# Supplementary note: side-chain changes in a nanobody against a DUF2703 domain-containing protein

## The target and its site

The target was a DUF2703 domain-containing protein from a Chloroflexota bacterium; the sequence used may be one domain of a longer protein. The binder was a nanobody of 121 residues. Numbering is sequential along each chain.

Target sequence: MRIQLLWYPDCPSHPQAREMLARTLKELGMDATVEEICVQDWDQAREHLFPGSPTFRIDGVDIDEDGAAAMGVALTCRTYDRPGSGFGPLPAKGQLAEAIRRAANL

Starting nanobody: EVQLVESGGGLVQPGGSLRLSCAASGSISNIVQMAWYRQAPGKGRELVAGILKSGNILYADSVKGRFTISRDNAKNTLYLQMNSLRPEDTAVYYCAFLRYDPVTGEAPFYWGQGTLVTVSS

Modelled complex:
């Protein structure tokens, strides 16, 4: 599977997103090709259909497609709806793990 | 530790204008983003407009040219001027601040309780 981590330098959560992804892959015993993409301006945001930082895509599909649609193309910080924890700048731990499991089982 | 209070919502006819305010208090240092979101009944919460610490401003495509985000740093207040309002702008509007905590390295969002905007003839 191929995972993309898209980020914007003005948003501070990218290091935690990278660590979350690395830990999740290790805990699941999964190998994946990980590509990190730094989105620096509106042209790049439009090119990548970037819905804010950080964004996780697995085989080209956002881990929270409804949340991505709610953001639109946005050169800014991402909002994730985290069940039981409210909206935050990173997905819930289980949210990322579940998305990876689904992709591996398809 | 950041308290946000929205105001300025109400009932307005299509084509009308409203100005929303978001007063911030508490621990308001290290704010890296201030934004307006909205949530229509039965729909998810969507980004409307934002200002980053860098000064960069963004708008959702659906509101570009009609809405203007601004701030008054002396009053710690974020504004949304909404012109040419349409029925599809009907929603609860939420103010959100992203605050970076340099001690923990975390950047939580803080949210207001929302203000209702109804656009109806």
């Amino acid at each position: 599977m191929r995972i993309q981590l898209l980020w914007y330098p003005d948003c501070p959560s990218h290091p935690q997103a990278r660590e979350m992804l690395a830990r999740t892959l290790k805990e699941l015993g999964m190998d994946a090709t990980v590509e990190e993409i730094c989105v620096q301006d509106w042209d790049q945001a439009r090119e990548h259909l970037f819905p804010g930082s950080p964004t996780f895509r697995i085989d080209g599909v956002d881990i929270d497609e409804d949340g991505a649609a709610a953001m639109g193309v946005a050169l800014t910080c991402r909002t994730y709806d985290r069940p039981g924890s409210g909206f935050g700048p990173l997905p819930a731990k289980g949210q990322l793990a579940e998305a990876i499991r689904r992709a591996a089982n398809l | 530790e950041v308290q946000l209070v929205e105001s300025g919502g109400g009932l307005v006819q299509p084509g009308g204008s409203l100005r929303l305010s978001c007063a911030a208090s508490g621990s308001i240092s290290n704010i890296v983003q201030m934004a307006w979101y909205r949530q229509a009944p039965g729909k998810g919460r969507e980004l409307v407009a934002g200002i980053l610490k860098s000064g960069n401003i963004l708008y959702a495509d659906s509101v570009k040219g009609r809405f203007t985000i601004s701030r008054d740093n002396a009053k710690n207040t974020l504004y949304l001027q909404m012109n040419s309002l349409r029925p599809e702008d009907t929603a609860v509007y939420y103010c959100a601040f992203l605050r970076y905590d340099p001690v923990t390295g975390e950047a939580p969002f803080y949210w207001g309780q929302g203000t209702l905007v109804t656009v109806s003839s």

The site on the target combined several surfaces. One loop held Y8, D10, C11 and P12, and led into a helix with S13 and Q16. A second loop, V73 to T79, followed a helix bearing A70 and M71. W42 stood on another helix, and F87, G88 and P89 formed an edge nearby. Much of this surface was apolar, but it also offered backbone groups able to hydrogen-bond.

In the starting nanobody all three CDRs and part of the framework met this site. Q33 in CDR1 hydrogen-bonded to the target's T76 and to the backbone of C77. From the framework, Y37, R45, E46, L47 and W111 reached the target's A70, M71, T79 and F87. S54 in CDR2 hydrogen-bonded to D10, and the backbone of G105 in CDR3 did so to Q16.

The structures and the outcomes below were all computed, and none was tested at the bench. Each mutant was compared with the running best, and a change was carried forward only if the mutant was the better predicted binder.

## CDR2 over Y8, the end of CDR3, and CDR1 at T76 and C77

L52Y altered the middle of CDR2, where the binder's L52 rested against the target's Y8. The modelled interface deteriorated sharply. The model could not place Y52 reliably, so no new contacts can be read. The bulky, rigid ring may have suited the space less well than leucine did.

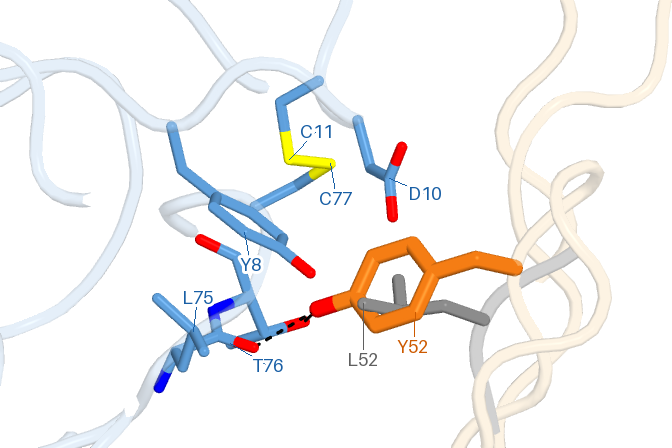
L52Y in close-up, with the old side chain in gray, the new one in orange and the target's Y8, D10, C11, L75, T76 and C77 in blue. Here and below, any dashes link polar atoms that lie close in one sampled model; the discussion ignores those that don't recur across predictions.

The next change was F109L, late in CDR3, where the binder's F109 covered T79, G88 and P89 of the target. This mutant was a poorer predicted binder. L109 kept only the contact with G88, although L98 of the binder now also met P12. Leucine lacks a broad aromatic face, which probably explains the lost cover.

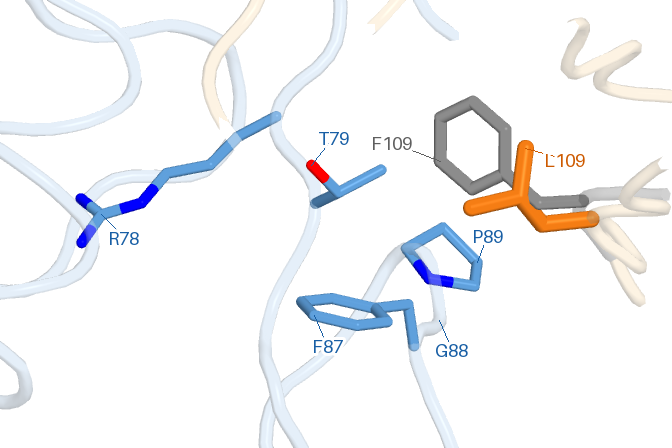
F109L in close-up, with the target's R78, T79, F87, G88 and P89.

In CDR1, Q33T replaced the glutamine that hydrogen-bonded to the target's T76 and to the backbone of C77, and also lay against C77. The result was a much poorer predicted binder. T33 had no trustworthy placement. Threonine is polar but shorter, so it probably could not replace both hydrogen bonds.

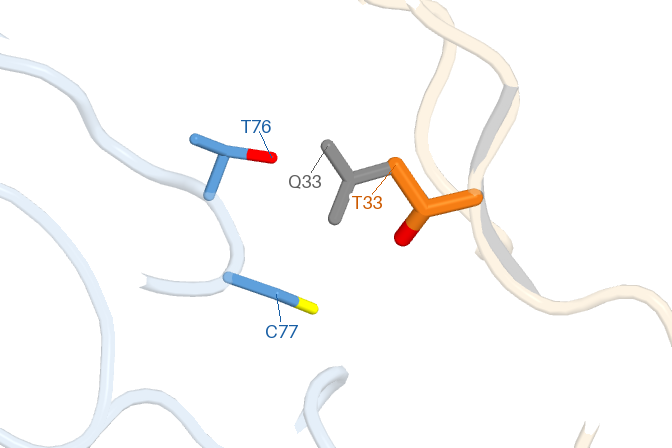
Q33T laid onto the earlier design's pose, with the target's T76 and C77.

F109H returned to the end of CDR3, again replacing the phenylalanine set against T79, G88 and P89. The modelled interface deteriorated by a large margin, and the position of H109 was uncertain. Histidine is aromatic, but its ring is smaller and more polar than phenylalanine's, and it may have covered this surface less well.

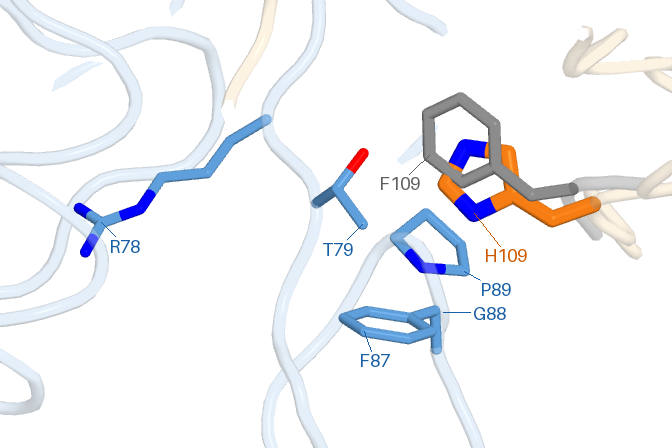
F109H in close-up, with the target's R78, T79, F87, G88 and P89.

I57N fell in CDR2, where the binder's I57 made only slight contact with the target's W42. The mutant was a poorer predicted binder, and N57 was not placed with confidence. So small a starting contact does not explain the loss; the swap of an apolar side chain for a polar one is the only plain clue.

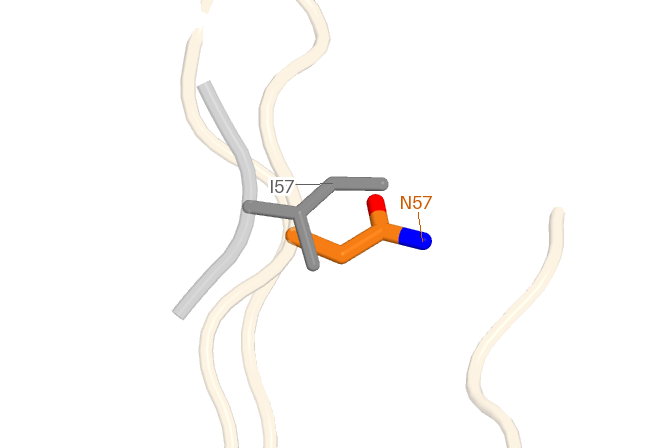
I57N in close-up, with no target residue near enough to be drawn.

## CDR1 again, CDR2 from Y8 to its outer side, and Y100 at P12

Q33V put an apolar side chain in place of the same CDR1 glutamine, with its hydrogen bonds to T76 and the backbone of C77. Again the modelled interface became far worse. V33 could not be positioned reliably. Valine's side chain cannot hydrogen-bond, which is the likeliest reason for the loss.

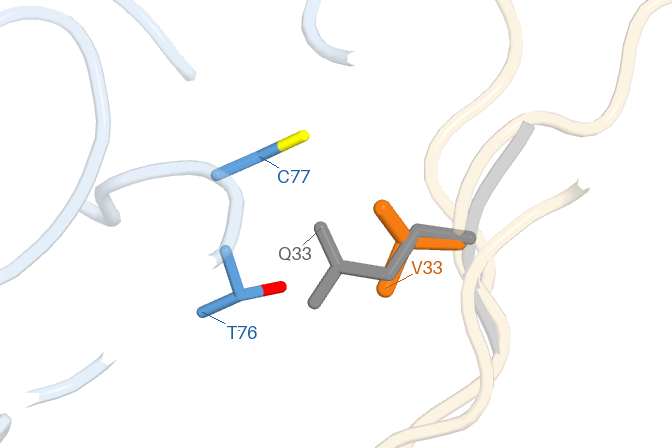
Q33V laid onto the earlier design's pose, with the target's T76 and C77.

L52F placed a phenylalanine where the binder's L52 met the target's Y8. It gave a much poorer predicted binder, with F52 left in an uncertain position. Phenylalanine is as apolar as leucine, so polarity is not the issue; a bulky, rigid ring again seems the likelier difficulty.

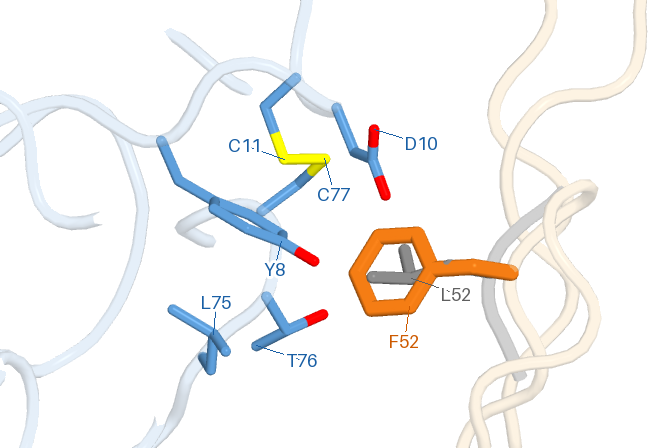
L52F in close-up, with the target's Y8, D10, C11, L75, T76 and C77.

N56I changed a CDR2 residue whose side chain hydrogen-bonded to the target's Y8. The modelled interface deteriorated, though less severely than with L52F. I56 had no dependable placement. Isoleucine's side chain cannot form a hydrogen bond, and that may account for part of the loss.

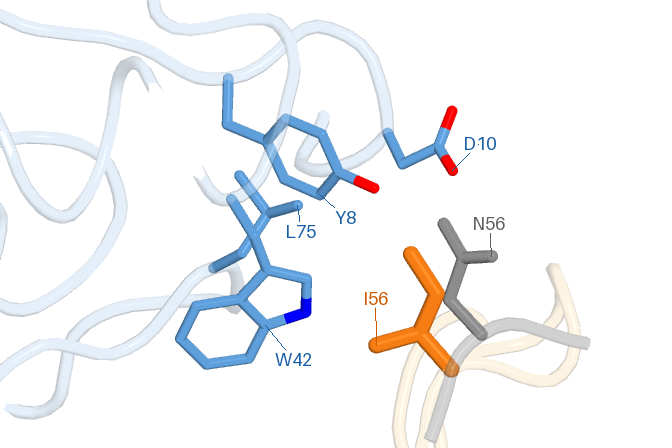
N56I in close-up, with the target's Y8, D10, W42 and L75.

Y100F removed a single hydroxyl from the CDR3 tyrosine that sat against the target's P12. The outcome was a poorer predicted binder, and F100 was not confidently placed. Phenylalanine could in principle meet a proline just as well, so the listed contact does not explain the result. The hydroxyl may have mattered in some way the contacts do not show.

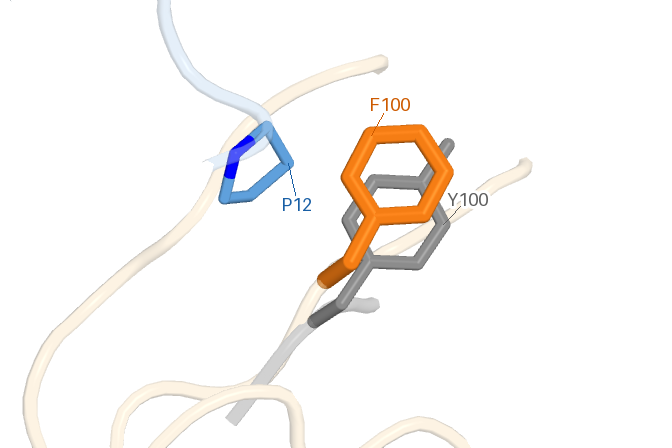
Y100F in close-up, with the target's P12.

L52K set a long, positively charged side chain where the binder's L52 touched Y8. The modelled interface was far worse, and K52 could not be located with confidence. Exchanging an apolar contact for a charge is a reasonable explanation.

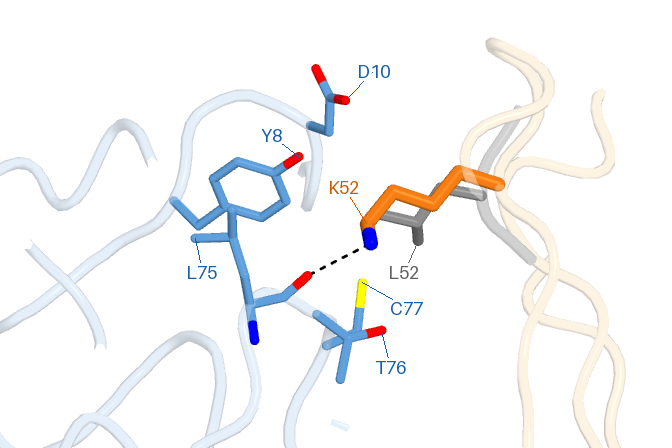
L52K in close-up, with the target's Y8, D10, L75, T76 and C77.

## L98 at C77, and both ends of CDR2

L98D introduced a negative charge in CDR3, where the binder's L98 lay against the target's C77. This mutant was a much poorer predicted binder, with no reliable position for D98. An acidic side chain is a poor substitute for leucine in an apolar contact, which probably drove the loss.

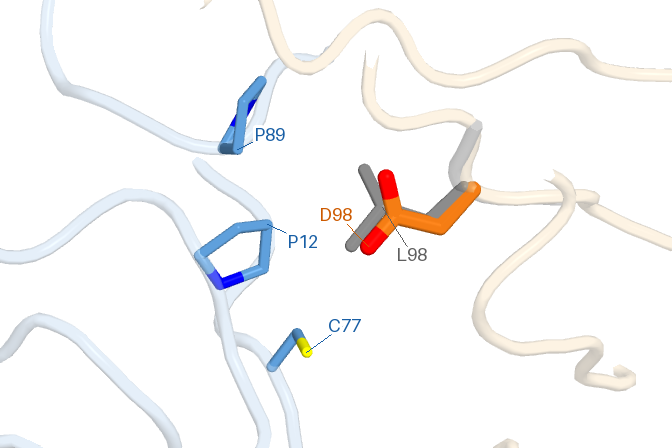
L98D laid onto the earlier design's pose, with the target's P12, C77 and P89.

L58Y lay at the far end of CDR2, where the binder's L58 touched W42, A74 and T76 of the target. The modelled interface was essentially unchanged, and the running best stayed as it was. Y58 kept A74 and T76, lost W42, and gained a side-chain hydrogen bond to the backbone of M71. Elsewhere, L47 lost its backbone hydrogen bonding with A70, and W111 lost its contact with T79. These gains and losses may have roughly cancelled.

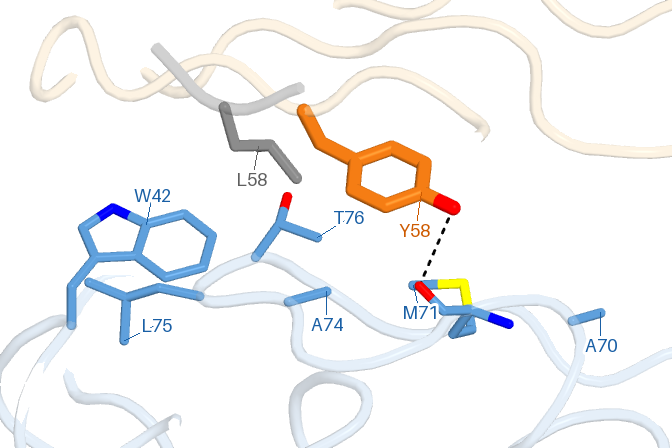
L58Y in close-up, with the target's W42, A70, M71, A74, L75 and T76.

L98S replaced the same CDR3 leucine, next to C77, with a small polar residue. The modelled interface again deteriorated greatly, and S98 was not placed with any certainty. Serine offers little apolar surface, so it probably could not restore leucine's contact.

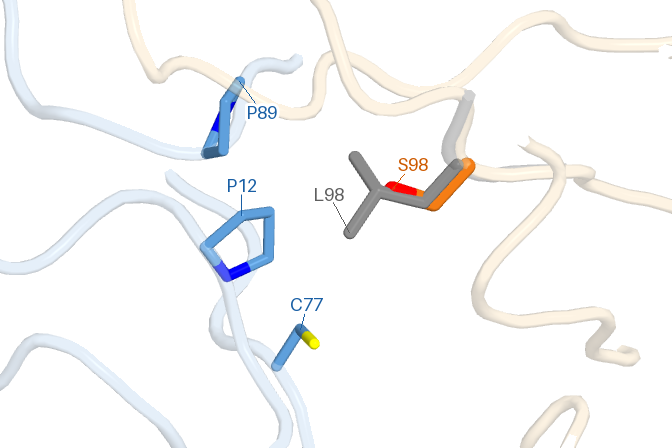
L98S laid onto the earlier design's pose, with the target's P12, C77 and P89.

L52D gave the position facing Y8 a short, negatively charged side chain. A much poorer predicted binder resulted, and the location of D52 was unclear. As with lysine, a charge probably served badly where leucine had made an apolar contact.

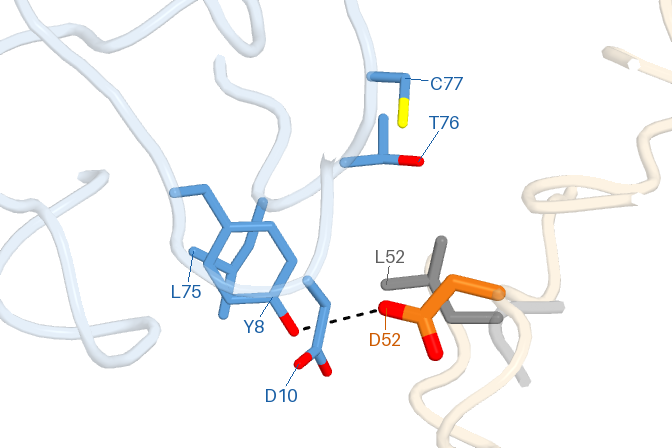
L52D in close-up, with the target's Y8, D10, L75, T76 and C77.

A107F enlarged a small CDR3 residue that only grazed P12, S13 and P89 of the target. The mutant was a poorer predicted binder, even though F107 made fuller contact with all three and also reached Q16. The binder's F109 gained F87, but Y100 lost P12 and W111 lost T79. The added bulk may have disturbed these neighbours.

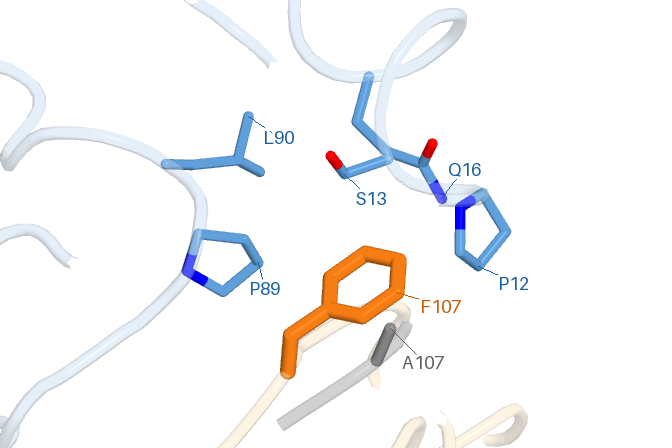
A107F in close-up, with the target's P12, S13, Q16, P89 and L90.

## The far end of CDR2, its centre, and the aromatic end of CDR3

L58D put an acidic side chain at the CDR2 position that touched W42, A74 and T76. The modelled interface improved, and D58 was carried into the running best. D58 kept W42 and A74 but lost T76, while L98 gained contact with P12. These contacts do not clearly explain the gain; they show only that an acidic residue could be accommodated here.

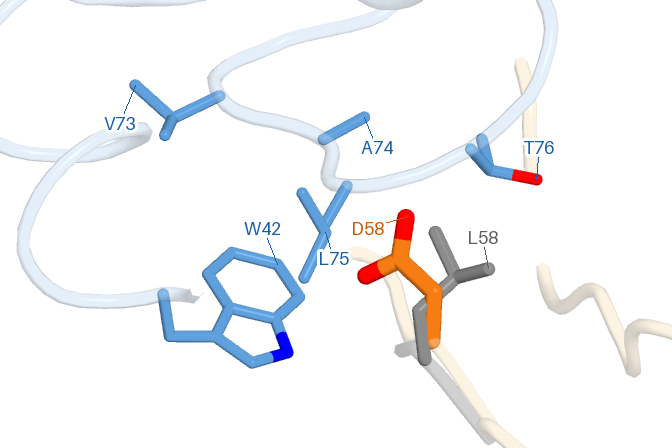
L58D in close-up, with the target's W42, V73, A74, L75 and T76.

L52M was made in the nanobody carrying D58, where L52 still rested on the target's Y8. It was a better predicted binder, and M52 joined D58 in the running best. M52 kept Y8 and added D10, T76 and C77. Methionine is apolar like leucine but longer and more flexible, which may have let it reach more of the surface.

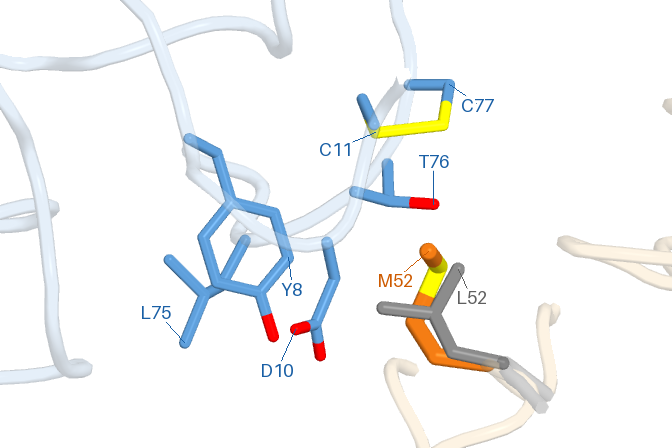
L52M in close-up, with the target's Y8, D10, C11, L75, T76 and C77.

N56V was tried in this updated background, where the side chain of the binder's N56 hydrogen-bonded to the backbone of L75 rather than to Y8. The prediction was about level with the running best, so N56 was retained. V56 only skimmed Y8 and L75. Valine's side chain cannot keep the hydrogen bond, yet losing it seemed to cost little in this background.

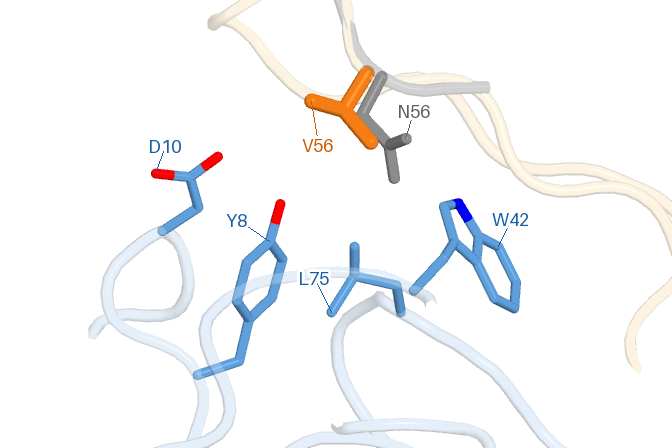
N56V in close-up, with the target's Y8, D10, W42 and L75.

F109Y added a hydroxyl to the CDR3 phenylalanine, which at this stage lay against G88 and P89. The modelled interface improved, and Y109 was carried forward. Its side chain hydrogen-bonded to the backbones of C77 and R78, and it touched R78, T79, G88 and P89. The binder's Y37 also gained M71 and M52 gained C11, while V32 lost P12. Keeping the aromatic ring while adding a group that can hydrogen-bond is the likely advantage.

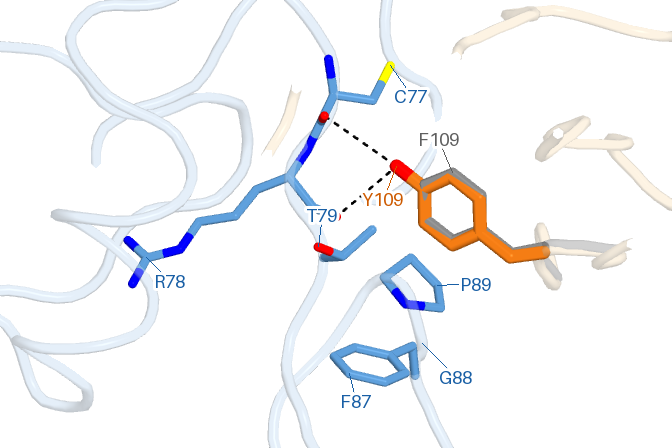
F109Y in close-up, with the target's C77, R78, T79, F87, G88 and P89.

## The resulting nanobody and what the target favors

The overall best was the nanobody carrying L52M+L58D+F109Y, a far better predicted binder than the starting one. Its interface was modelled with confidence.

Final nanobody: EVQLVESGGGLVQPGGSLRLSCAASGSISNIVQMAWYRQAPGKGRELVAGIMKSGNIDYADSVKGRFTISRDNAKNTLYLQMNSLRPEDTAVYYCAFLRYDPVTGEAPYYWGQGTLVTVSS

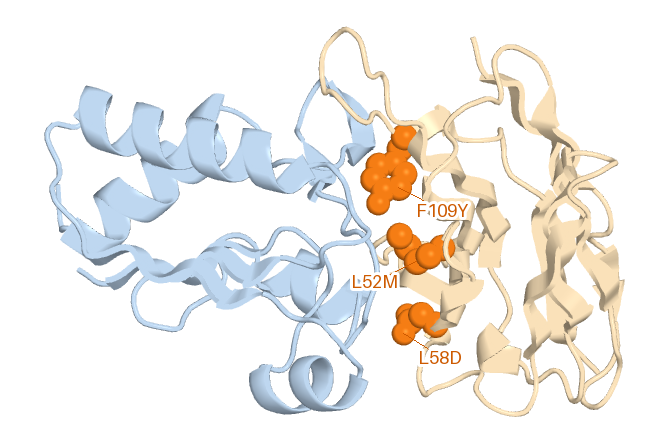
The whole final complex, with the target in pale blue, the binder in pale orange and the side chains that differ from the start as orange spheres.

The predictions favored a binder that matched the mixed character of this site. At position 33, near T76 and C77, they favored glutamine, whose side chain could hydrogen-bond while lying against the surface; neither a shorter polar residue nor an apolar one replaced it.

Position 52 called for a flexible, apolar side chain. Methionine did better than leucine, while aromatic rings and charges of either sign were strongly disfavored. Position 98, beside C77 and P12, also favored an apolar residue: leucine stayed, and both aspartate and serine were much worse.

At position 109 the preference was for a full-sized aromatic ring, best with a hydroxyl that could reach the backbones of C77 and R78. Leucine and histidine both fell short of phenylalanine, and tyrosine surpassed it.

Other positions gave less certain lessons. Aspartate was favored at 58 and tyrosine was neutral, but the contacts did not show why. At 56, isoleucine was worse in the original background and valine about neutral in a later one, so the value of asparagine's hydrogen bond remains in doubt. Tyrosine at 100 and isoleucine at 57 were each preferred to the one alternative tried, again without a clear explanation from the contacts.

At 107, small alanine was preferred to phenylalanine, a caution that more contact at one residue can accompany losses at its neighbours. S54, G105 and the framework contacts were never varied, so their importance is only suggested by the model. Overall, the predictions favored keeping Q33 and L98, using methionine at 52 and tyrosine at 109, and avoiding charge or rigid bulk in the centre of CDR2.